# Antibody Substitutions Against a DinB Family Protein

The target is a DinB family protein from Flavobacteriaceae.

Target sequence: MNDPKNIAEEFSKNLERFRDLLENCTAEERNWKPSPSSWCLLELLGHLYDEECFDFRARIQHLFEHPNTAPPPIDPQGWVETHAYLKQDYGIAWKRFAKAREESLLWLQKNEEGPWQNEFNHPHFGRMSAALFLTNWLAHDYFHLRQIYKIKALFLEHHRGHSINYAGGL

Starting antibody Fv, numbered sequentially along each chain: VH: EVQLQESGPSLVKPSQTLSLTCSVTGDSVTLRIWSWIRKFPGNKLEYMGYIFLKGITNYHPSLKSRISITRDTSKNQYYLQLNSVTTEDTATYYCASGPYTVWGAGTTVTVSS VL: DIVLTQSPATLSVTPGDSVSLSCRASQSVGQYLHWYQQKSHESPRLLIKYANILHSGIPSRFSGSGSGTDFTLSINSVETEDFGMYFCQQSSDDPPTFGGGTKLEIK

Predicted starting complex, target first:
Amino acid sequence: MNDPKNIAEEFSKNLERFRDLLENCTAEERNWKPSPSSWCLLELLGHLYDEECFDFRARIQHLFEHPNTAPPPIDPQGWVETHAYLKQDYGIAWKRFAKAREESLLWLQKNEEGPWQNEFNHPHFGRMSAALFLTNWLAHDYFHLRQIYKIKALFLEHHRGHSINYAGGL
Amino acid sequence: EVQLQESGPSLVKPSQTLSLTCSVTGDSVTLRIWSWIRKFPGNKLEYMGYIFLKGITNYHPSLKSRISITRDTSKNQYYLQLNSVTTEDTATYYCASGPYTVWGAGTTVTVSS
Amino acid sequence: DIVLTQSPATLSVTPGDSVSLSCRASQSVGQYLHWYQQKSHESPRLLIKYANILHSGIPSRFSGSGSGTDFTLSINSVETEDFGMYFCQQSSDDPPTFGGGTKLEIK
């Protein structure tokens, strides 16, 4: 699973999983939040796009080009406001993420035999390599797939008006 | 181990469509980048284009109006079609995996009346 | 399209000589520059990837250097099996492009 080729295959499968869960959500569901401090699906789409383009892919590309140099900092929480996630059109946000993932897949397949061991020394996390970012990029997919399923289960409960505790815990 | 083998006609008449097949063994055509590259008389190489994912293609701009790259996942093959050929399309055609990895043996195509 | 200019067009040497081949890009390609060898009647063979990484199975007498727009392939102590064509290729921008080649021939 840590082979760049195998990870790229999982990213392709995950794009279809995201498509099944997100592409055709109802207007009611898109902006619904499980709690005031939680993200809705629209905010999550904005986050998925920004992490794809400006976190994981960008940091791997930086290490390919500038080994031993720290990548620029990121601000995922700040991006919610500065990139105005809640003001975006949902259909456009979905298409933008899907296109970004396709561009990522193209880049990964072009660079399967690249310098994946290039790294820098993070002041708090130690040695961080392009391969480490790739592994965490795939983990990020799975963490957000879990989050989407949680939102959908809670929305089902909200919309139907019946407790879902009989089915188990979230 | 990935292996690629080109097949198709060695002679095509001007204005016809050149059609070539690349047979792939040792990997699936579904996820990798699968390319066509040609070498002209005089040793100039041209990257013609590629296909990846669910059929996403990218073509050399000079060929965009007449090139098509497609695939058949059940046969593990991908294809080149080049419409409206001229004598300037005479070349050795290679299929290749990725931008710099494994190349087929090549097939020489002459375009002549 | 990114144009890659290779020089010299032909390089005549005696086995045992050390040589350098040049590739210059019309705009920066970063580290996304690769070198191929093509002998008569063979398909191209990858030598160097990402400017300076030796591909698996390639003899250590081959090396690459450079970044951005100027790149060099070096062969220390040329052997008789090294004669043939050498091409650079960029993968920074689509379409990928090749240089015009350098012919390495026996003096």
């Amino acid at each position: 699973m840590n082979d760049p080729k195998n990870i790229a295959e999982e990213f392709s499968k995950n794009l279809e999983r995201f498509r099944d869960l997100l592409e055709n959500c109802t207007a009611e569901e898109r902006n619904w939040k499980p709690s005031p401090s939680s993200w809705c699906l629209l905010e999550l789409l904005g986050h998925l796009y920004d992490e794809e383009c400006f976190d994981f892919r960008a940091r791997i590309q930086h290490l390919f080009e500038h080994p031993n140099t720290a990548p620029p900092p990121i601000d995922p929480q700040g991006w919610v406001e500065t990139h105005a996630y809640l003001k975006q059109d949902y259909g456009i946000a979905w298409k933008r993420f899907a296109k970004a993932r396709e561009e990522s897949l193209l880049w990964l397949q072009k660079n399967e035999e690249g310098p994946w061991q290039n790294e820098f020394n993070h002041p708090h996390f130690g040695r961080m390599s392009a391969a480490l970012f790739l592994t965490n990029w795939l983990a990020h997919d799975y963490f957000h797939l879990r989050q989407i399923y949680k939102i959908k289960a809670l929305f089902l409960e909200h919309h139907r008006g019946h407790s879902i505790n009989y089915a188990g815990g979230l | 181990e990935v292996q690629l083998q080109e097949s198709g006609p060695s002679l095509v008449k001007p204005s016809q469509t050149l059609s070539l097949t690349c047979s792939v063994t040792g990997d699936s055509v579904t996820l990798r980048i699968w390319s066509w590259i040609r070498k002209f008389p005089g040793n100039k190489l041209e990257y013609m284009g590629y296909i990846f994912l669910k059929g996403i293609t990218n073509y050399h701009p000079s060929l965009k109006s007449r090139i098509s790259i497609t695939r058949d996942t059940s046969k593990n093959q991908y294809y080149l079609q080049l419409n409206s050929v001229t004598t300037e399309d005479t070349a050795t055609y290679y299929c290749a995996s990725g931008p710099y990895t494994v190349w087929g043996a090549g097939t020489t195509v002459t375009v002549s009346s | 399209d990114i144009v890659l200019t290779q020089s010299p067009a032909t390089l005549s040497v005696t086995p045992g000589d050390s040589v350098s081949l040049s590739c210059r890009a019309s705009q920066s390609v970063g580290q996304y520059l690769h070198w191929y060898q093509q002998k008569s009647h063979e398909s191209p063979r990858l030598l160097i990837k990402y400017a300076n990484i030796l591909h698996s199975g390639i003899p250590s007498r081959f090396s690459g250097s450079g970044s951005g727009t100027d790149f060099t392939l070096s062969i220390n102590s040329v052997e008789t099996e090294d004669f043939g064509m050498y091409f650079c290729q960029q993968s920074s921008d689509d379409p990928p492009t090749f240089g015009g080649g350098t012919k390495l021939e026996i003096k």

Every structure and binding outcome here is a prediction from modeled complexes, not a measurement.

## The light chain and the target's Glu113 loop

The first mutant carries light-chain Lys49→Arg, at a framework position that rests against target Glu113 and forms a salt bridge with it. The substitution is predicted to make little difference to binding, so the starting design remains the baseline, the best design so far. Arginine keeps the packing but trades the salt bridge for a hydrogen bond to the Glu113 backbone, plausibly an even exchange.

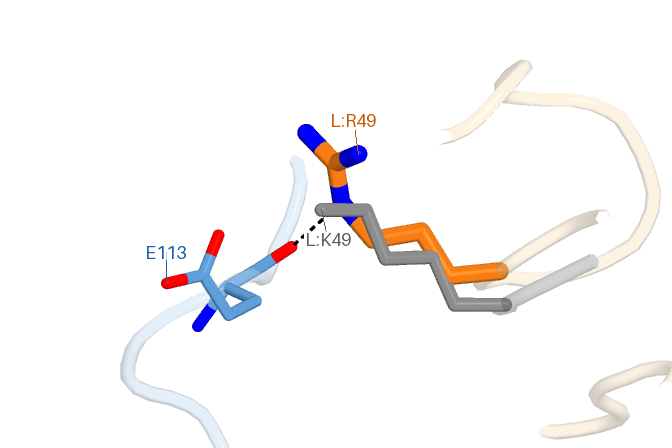
Light-chain Lys49→Arg beside target Glu113, with the old side chain gray, the new one orange and target residues blue. The close-ups each come from a single predicted structure, whose polar contacts are dashed; the description keeps to bonds found in a majority of the models.

The next mutant pairs heavy-chain Phe52→Gln with light-chain Tyr50→Trp. Phe52, in CDR-H2, lies against target Leu105 and Leu106. Tyr50, in CDR-L2, hydrogen-bonds to target Asn111 and covers Glu113, Gly114 and Pro115. After these substitutions, the antibody is expected to bind far more loosely. Its position on the target becomes uncertain, so new contacts cannot be read. Glutamine may be too polar for the leucines, or tryptophan too bulky for the loop.

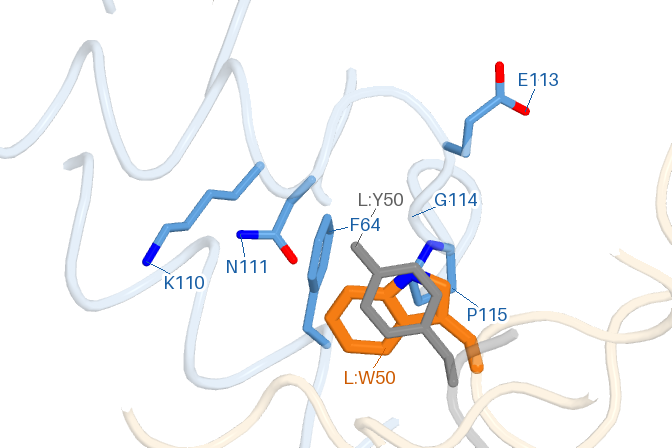
Light-chain Tyr50→Trp with target Phe64, Lys110, Asn111 and Glu113 to Pro115.

Light-chain Tyr32→Glu comes with light-chain Lys49→Asn. Tyr32, in CDR-L1, hydrogen-bonds to target Glu65 and leans on it and Trp107, while Lys49 pairs with Glu113. Modeled affinity is much lower than the baseline's, with no dependable binding geometry. Both changes make the antibody more negative opposite target glutamates, a possible cause.

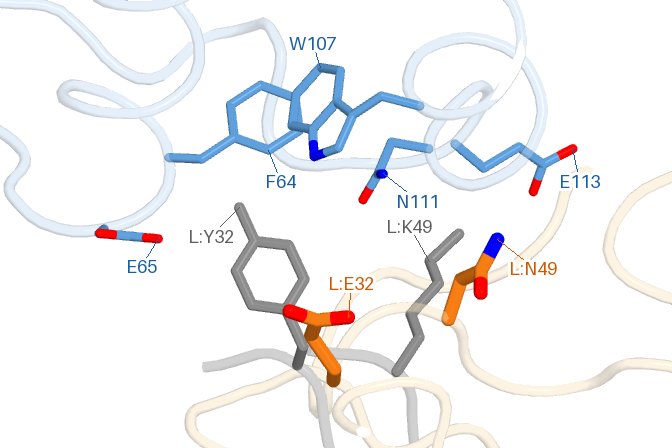
Light-chain Tyr32→Glu and Lys49→Asn with target Glu65, Trp107 and Glu113.

## The heavy-chain loops and the target's helices

Heavy-chain Asp27→Glu alters a CDR-H1 salt bridge to target Lys5, and heavy-chain Tyr100→Phe alters a CDR-H3 residue that only grazes target Lys110. The predicted verdict on binding is steady, and neither is kept. Glu27 retains the bridge but approaches the like-charged target Glu9, and Phe100 makes no lasting contact. Both changes are conservative, which may explain the tolerance.

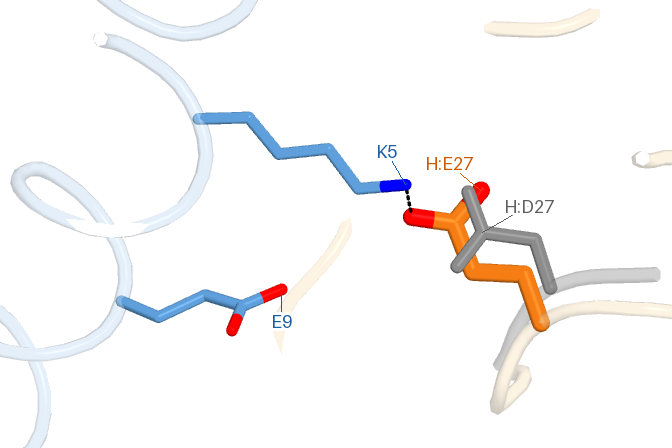
Heavy-chain Asp27→Glu with target Lys5 and Glu9.

Another mutant combines heavy-chain Arg32→Phe, Phe52→Met and Tyr100→Thr. Arg32, in CDR-H1, forms a salt bridge with target Glu112 and lies against the like-charged Lys5. Phe52 covers the target's leucine pair, and Tyr100 skims Lys110. In sum, the prediction is a large setback, with the complex poorly defined. Losing either the arginine's charge or the flat ring at 52 could contribute.

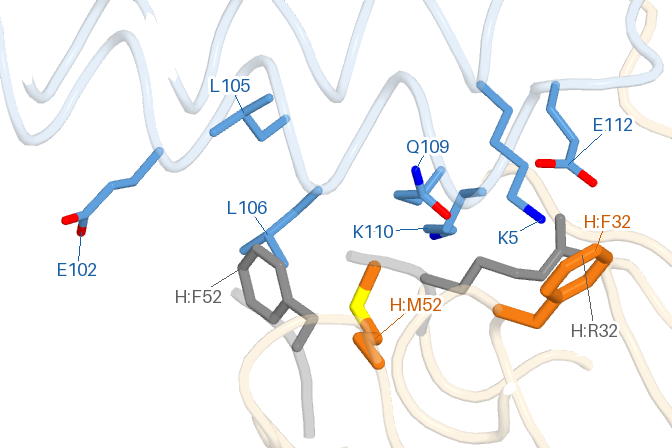
Heavy-chain Arg32→Phe and Phe52→Met with target Lys5, Leu105, Leu106 and Glu112.

Heavy-chain Arg32→Tyr and Phe52→Leu revisit the contacts with target Glu112 and the leucines, joined by light-chain Tyr50→Phe at the hydrogen bond to target Asn111. This set seems, in the model, to hurt binding badly, and no reliable arrangement emerges. Leucine stays hydrophobic and phenylalanine stays aromatic, but a charge, a ring and a hydroxyl disappear together, so their costs cannot be separated.

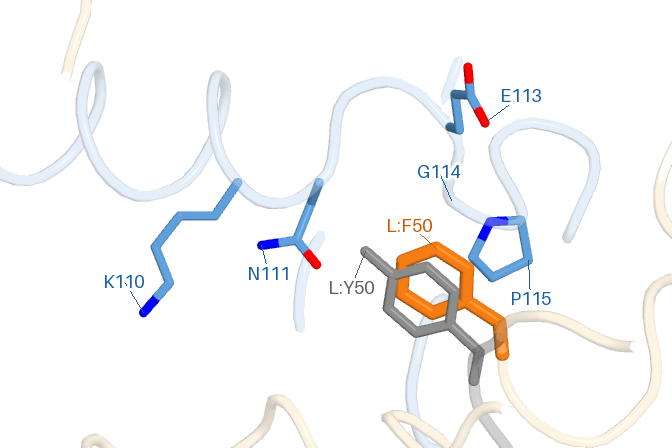
Light-chain Tyr50→Phe with target Lys110, Asn111 and Glu113 to Pro115.

Heavy-chain Lys54→Leu replaces a CDR-H2 residue that contacts target Glu16 and forms a salt bridge with it. After this substitution, the antibody is predicted to bind more tightly, and the mutant becomes the baseline. Leu54 settles against target Glu102 and Leu105. Neighboring heavy-chain Leu53 leaves Glu102 and gains packing and a backbone hydrogen bond with target Gln109. An exposed salt bridge often earns little because water competes for both charges, so covering nonpolar surface is probably worth more here.

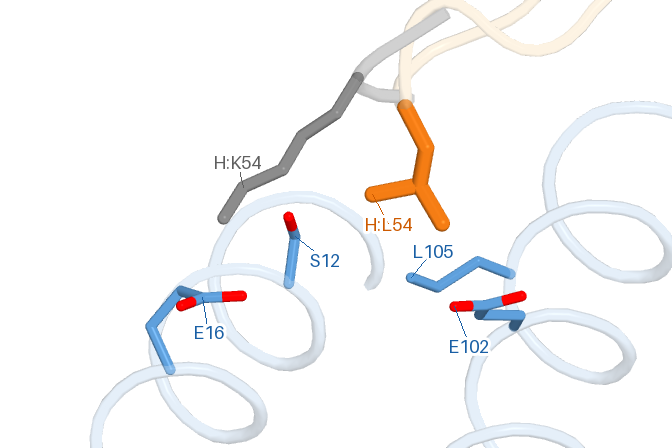
Heavy-chain Lys54→Leu with target Ser12, Glu16, Glu102 and Leu105.

With Leu54 in place, heavy-chain Asp27→Glu is tried alone at the salt bridge to target Lys5. Computed affinity is about the same as the baseline's, so aspartate stays. The bridge persists, suggesting that either acid can reach the flexible lysine.

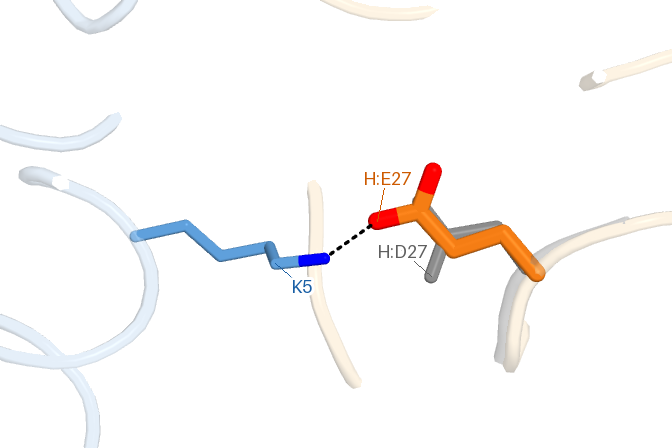
Heavy-chain Asp27→Glu beside target Lys5.

Heavy-chain Leu53→Phe enlarges a CDR-H2 residue that touches target Ser12 and Gln109 and makes a backbone hydrogen bond with the latter. The modeled verdict is that binding worsens, and leucine is retained. The ring contacts target Ser12, Glu102 and Leu105, but position 53 loses its hold on Gln109, and heavy-chain Leu54 loses Glu102 and Leu105. Despite gains elsewhere, the larger side chain appears to displace its neighbor.

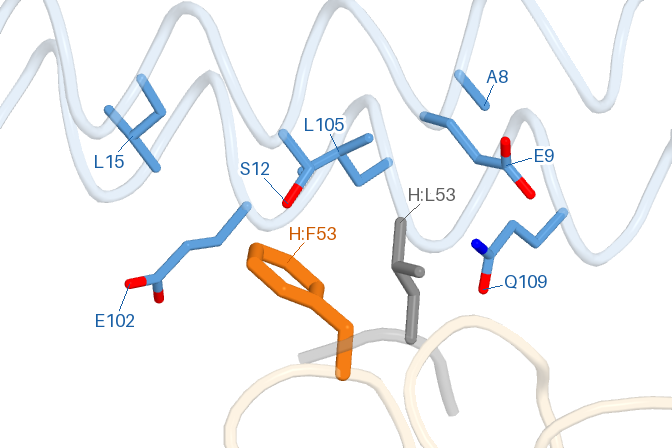
Heavy-chain Leu53→Phe with target Ser12, Glu102, Leu105 and Gln109.

## Charged and aromatic contacts across both chains

Heavy-chain Arg32→Lys and Phe52→Leu are combined with light-chain Asp94→Ala. Arg32 pairs with target Glu112, Phe52 sits on Leu105 and Leu106, and Asp94, in CDR-L3, forms a salt bridge with target Lys110. Overall, this is a major predicted setback, with no trustworthy placement of the antibody. Position 32 stays positive, but that does not suffice when the ring at 52 and the acid at 94 are also removed.

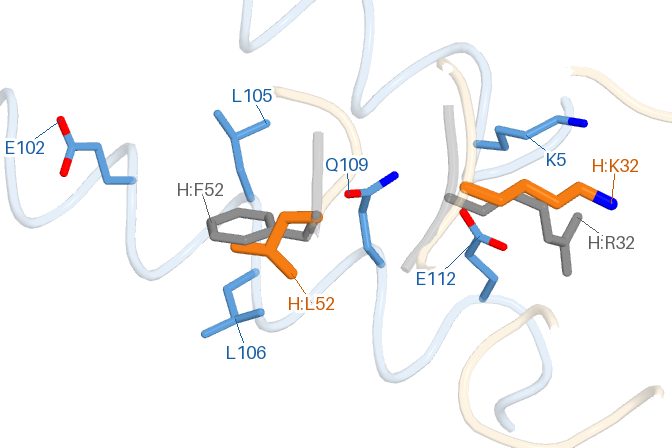
Heavy-chain Phe52→Leu and Arg32→Lys, superimposed on the baseline's pose, with target Lys5, Leu105, Leu106 and Glu112.

The following mutant carries heavy-chain Phe52→Asn with light-chain Tyr32→Trp and Asp94→Trp. The original residues meet the target's leucine pair, its Glu65 and Trp107, and its Lys110, respectively. The combination is expected to harm binding severely, and the model cannot settle on a complex. Asparagine offers the leucines little nonpolar surface, while the tryptophans may crowd sites that previously held polar bonds.

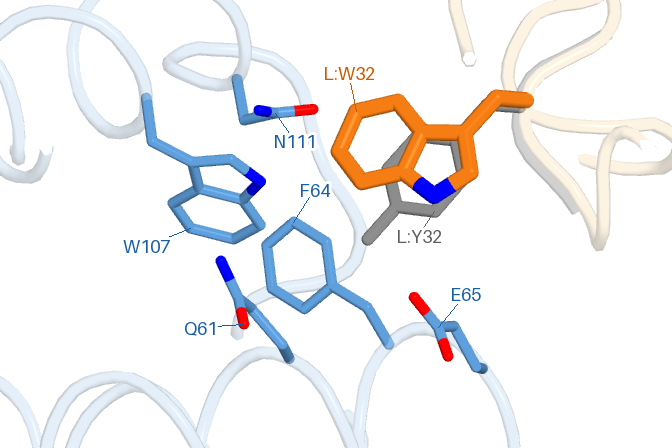
Light-chain Tyr32→Trp, overlaid on the baseline's pose, with target Glu65, Trp107 and Asn111.

Heavy-chain Asp27→Val and Leu31→Tyr accompany light-chain Gln31→Asp. Asp27 pairs with target Lys5, Leu31 rests on Glu9 and makes a backbone hydrogen bond with Gln109, and Gln31 brushes Phe64 and Glu65. After these substitutions, predicted binding is far looser and the docking is unresolved. Possible causes include the lost salt bridge, extra bulk in CDR-H1 and a new acid near target Glu65.

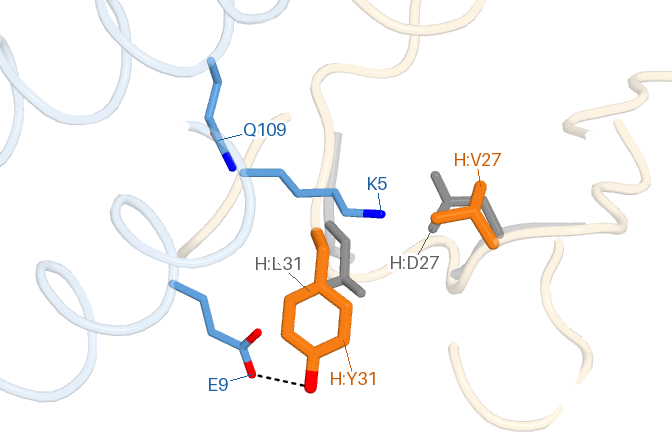
Heavy-chain Leu31→Tyr and Asp27→Val with target Lys5, Glu9 and Gln109.

Heavy-chain Pro99→Thr changes a CDR-H3 residue lying against target Glu113. With it comes light-chain Tyr50→Asn, where the tyrosine now covers target Phe64, Gly114 and Pro115 and still bonds to Asn111. Affinity appears far lower than the baseline's in the prediction, which gives no firm orientation. Asparagine probably cannot replace the ring's broad surface, and removing proline may loosen CDR-H3.

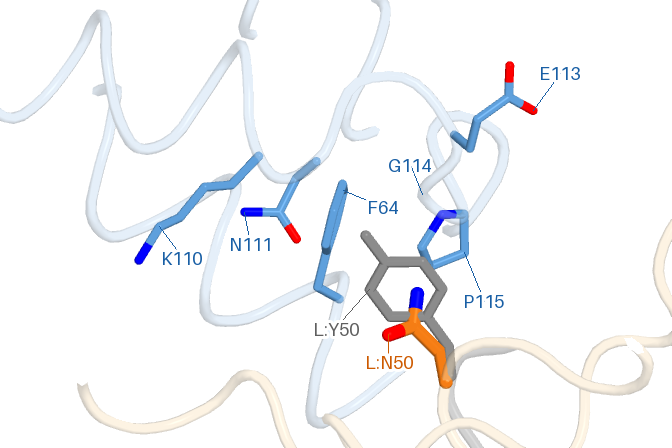
Light-chain Tyr50→Asn, placed on the baseline's pose, with target Phe64, Asn111, Gly114 and Pro115.

Heavy-chain Tyr50→Thr is tried with light-chain Tyr50→Trp and Ile53→Phe. The heavy-chain tyrosine lies on target Leu106 and Lys110, while both light-chain residues meet target Pro115. The computed verdict is sharply worsened binding, with new contacts too uncertain to describe. Threonine may leave a gap, and the enlarged CDR-L2 side chains may compete for space.

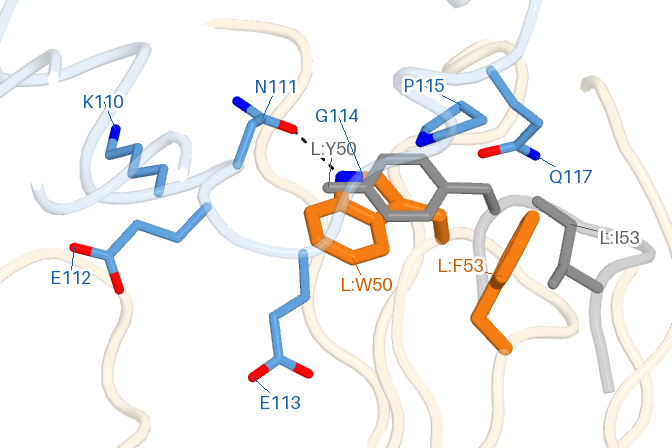
Light-chain Tyr50→Trp and Ile53→Phe with target Lys110 to Pro115 and Gln117.

## Around target Glu102, Gln109 and Lys110

Heavy-chain Ile33→Leu and Ile56→Leu join light-chain Gln31→Val. Ile33, in CDR-H1, contacts target Gln109 and Lys110. Ile56, in CDR-H2, just reaches target Glu102, and Gln31 lightly touches Phe64 and Glu65. Taken together, they are a predicted improvement, and all three enter the baseline. Leu33 keeps the Gln109 contact, Leu56 sits more firmly on Glu102, and Val31 packs against Glu65. Heavy-chain Leu53 and Leu54 gain target Glu9 and Ser12, respectively, although heavy-chain Asp27 loses its bridge to Lys5. A closer overall fit is a plausible reason, but no single substitution can be credited.

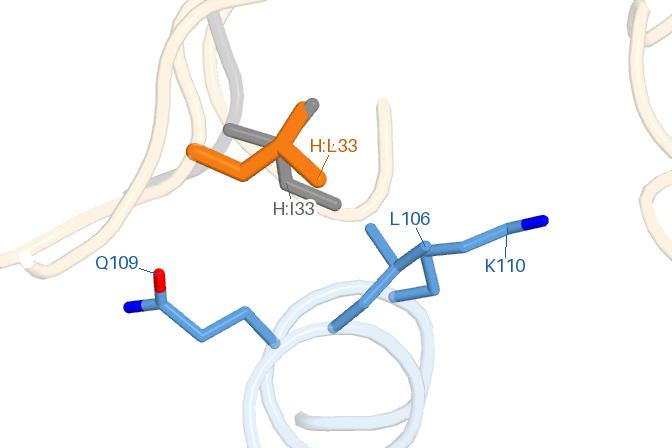
Heavy-chain Ile33→Leu with target Leu106, Gln109 and Lys110.

Heavy-chain Thr101→Arg is paired with light-chain Pro96→Asp. Thr101, in CDR-H3, has only a glancing contact with target Glu113, and Pro96, in CDR-L3, has no consistent partner. The pair seems to help modeled binding, and both are carried into the baseline. Arg101 forms salt bridges with target Glu112 and Glu113, despite the nearby positive Lys5, and Asp96 forms one with target Lys110. The gain probably comes from adding complementary charges at underused positions, though their separate shares are unknown.

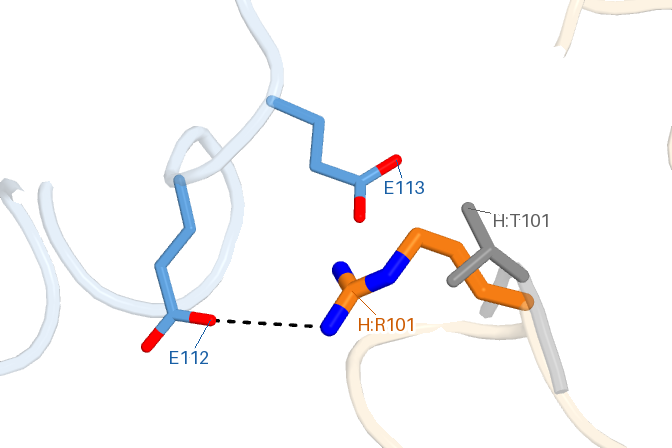
Heavy-chain Thr101→Arg with target Glu112 and Glu113.

Heavy-chain Leu53→Phe and Leu56→Phe come with light-chain Tyr32→Lys. Leu53 now nestles among target Ala8, Glu9, Ser12, Leu105 and Gln109. Leu56 touches target Glu102, and Tyr32 engages Glu65 and Trp107. After these substitutions, the antibody is expected to bind much more loosely, so the baseline stands. Phe53 retains only Ser12 and Leu105, again losing the Gln109 hydrogen bond and disturbing heavy-chain Leu54. Phe56 still touches Glu102. Lys32 scarcely reaches Glu65 or Trp107, suggesting that an opposite charge does not replace the tyrosine's fit.

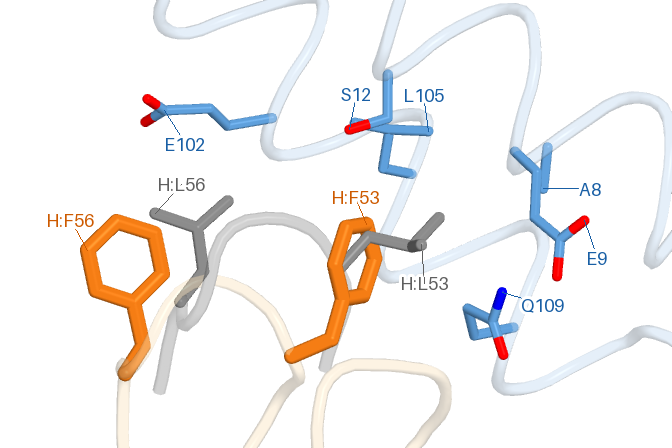
Heavy-chain Leu53→Phe and Leu56→Phe with target Ala8, Glu9, Ser12, Glu102, Leu105 and Gln109.

## The interface as a whole

The best design carries heavy-chain Ile33→Leu, Lys54→Leu, Ile56→Leu and Thr101→Arg, with light-chain Gln31→Val and Pro96→Asp. It is predicted to bind far better than the starting antibody, through a confidently modeled interface.

Final sequence: VH: EVQLQESGPSLVKPSQTLSLTCSVTGDSVTLRLWSWIRKFPGNKLEYMGYIFLLGLTNYHPSLKSRISITRDTSKNQYYLQLNSVTTEDTATYYCASGPYRVWGAGTTVTVSS VL: DIVLTQSPATLSVTPGDSVSLSCRASQSVGVYLHWYQQKSHESPRLLIKYANILHSGIPSRFSGSGSGTDFTLSINSVETEDFGMYFCQQSSDDPDTFGGGTKLEIK

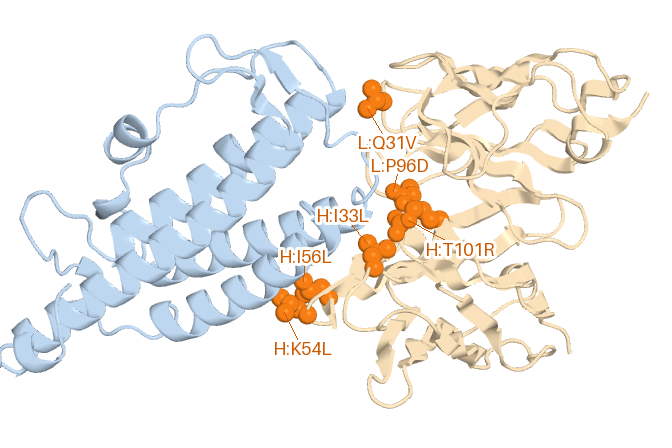
The final complex, with the target pale blue, the antibody pale orange and side chains that differ from the start as orange spheres.

On the target's helices, the predictions favor moderately sized hydrophobic side chains. Heavy-chain Leu31 and Leu33 meet target Gln109, and heavy-chain Leu53, Leu54 and Leu56 cover the surface spanning target Ser12, Glu102 and Leu105. Substitutions made alone support leucine over lysine at 54 and over phenylalanine at 53.

They also favor keeping the existing rings: heavy-chain Phe52 on target Leu105 and Leu106, heavy-chain Tyr50 on Leu106 and Lys110, light-chain Tyr32 at Glu65 and Trp107, and light-chain Tyr50 along the Asn111 loop. Every mutant altering one fares far worse in the model, though always alongside other substitutions.

For charge, the predictions favor acids at light-chain 94 and 96 facing target Lys110, and bases at heavy-chain 101 and light-chain 49 facing the Glu112–Glu113 patch. The salt bridges to target Lys5 and Glu16 appear dispensable. They caution against extra bulk at heavy-chain 53, against replacing the interface rings and, more tentatively, against acids facing target Glu65.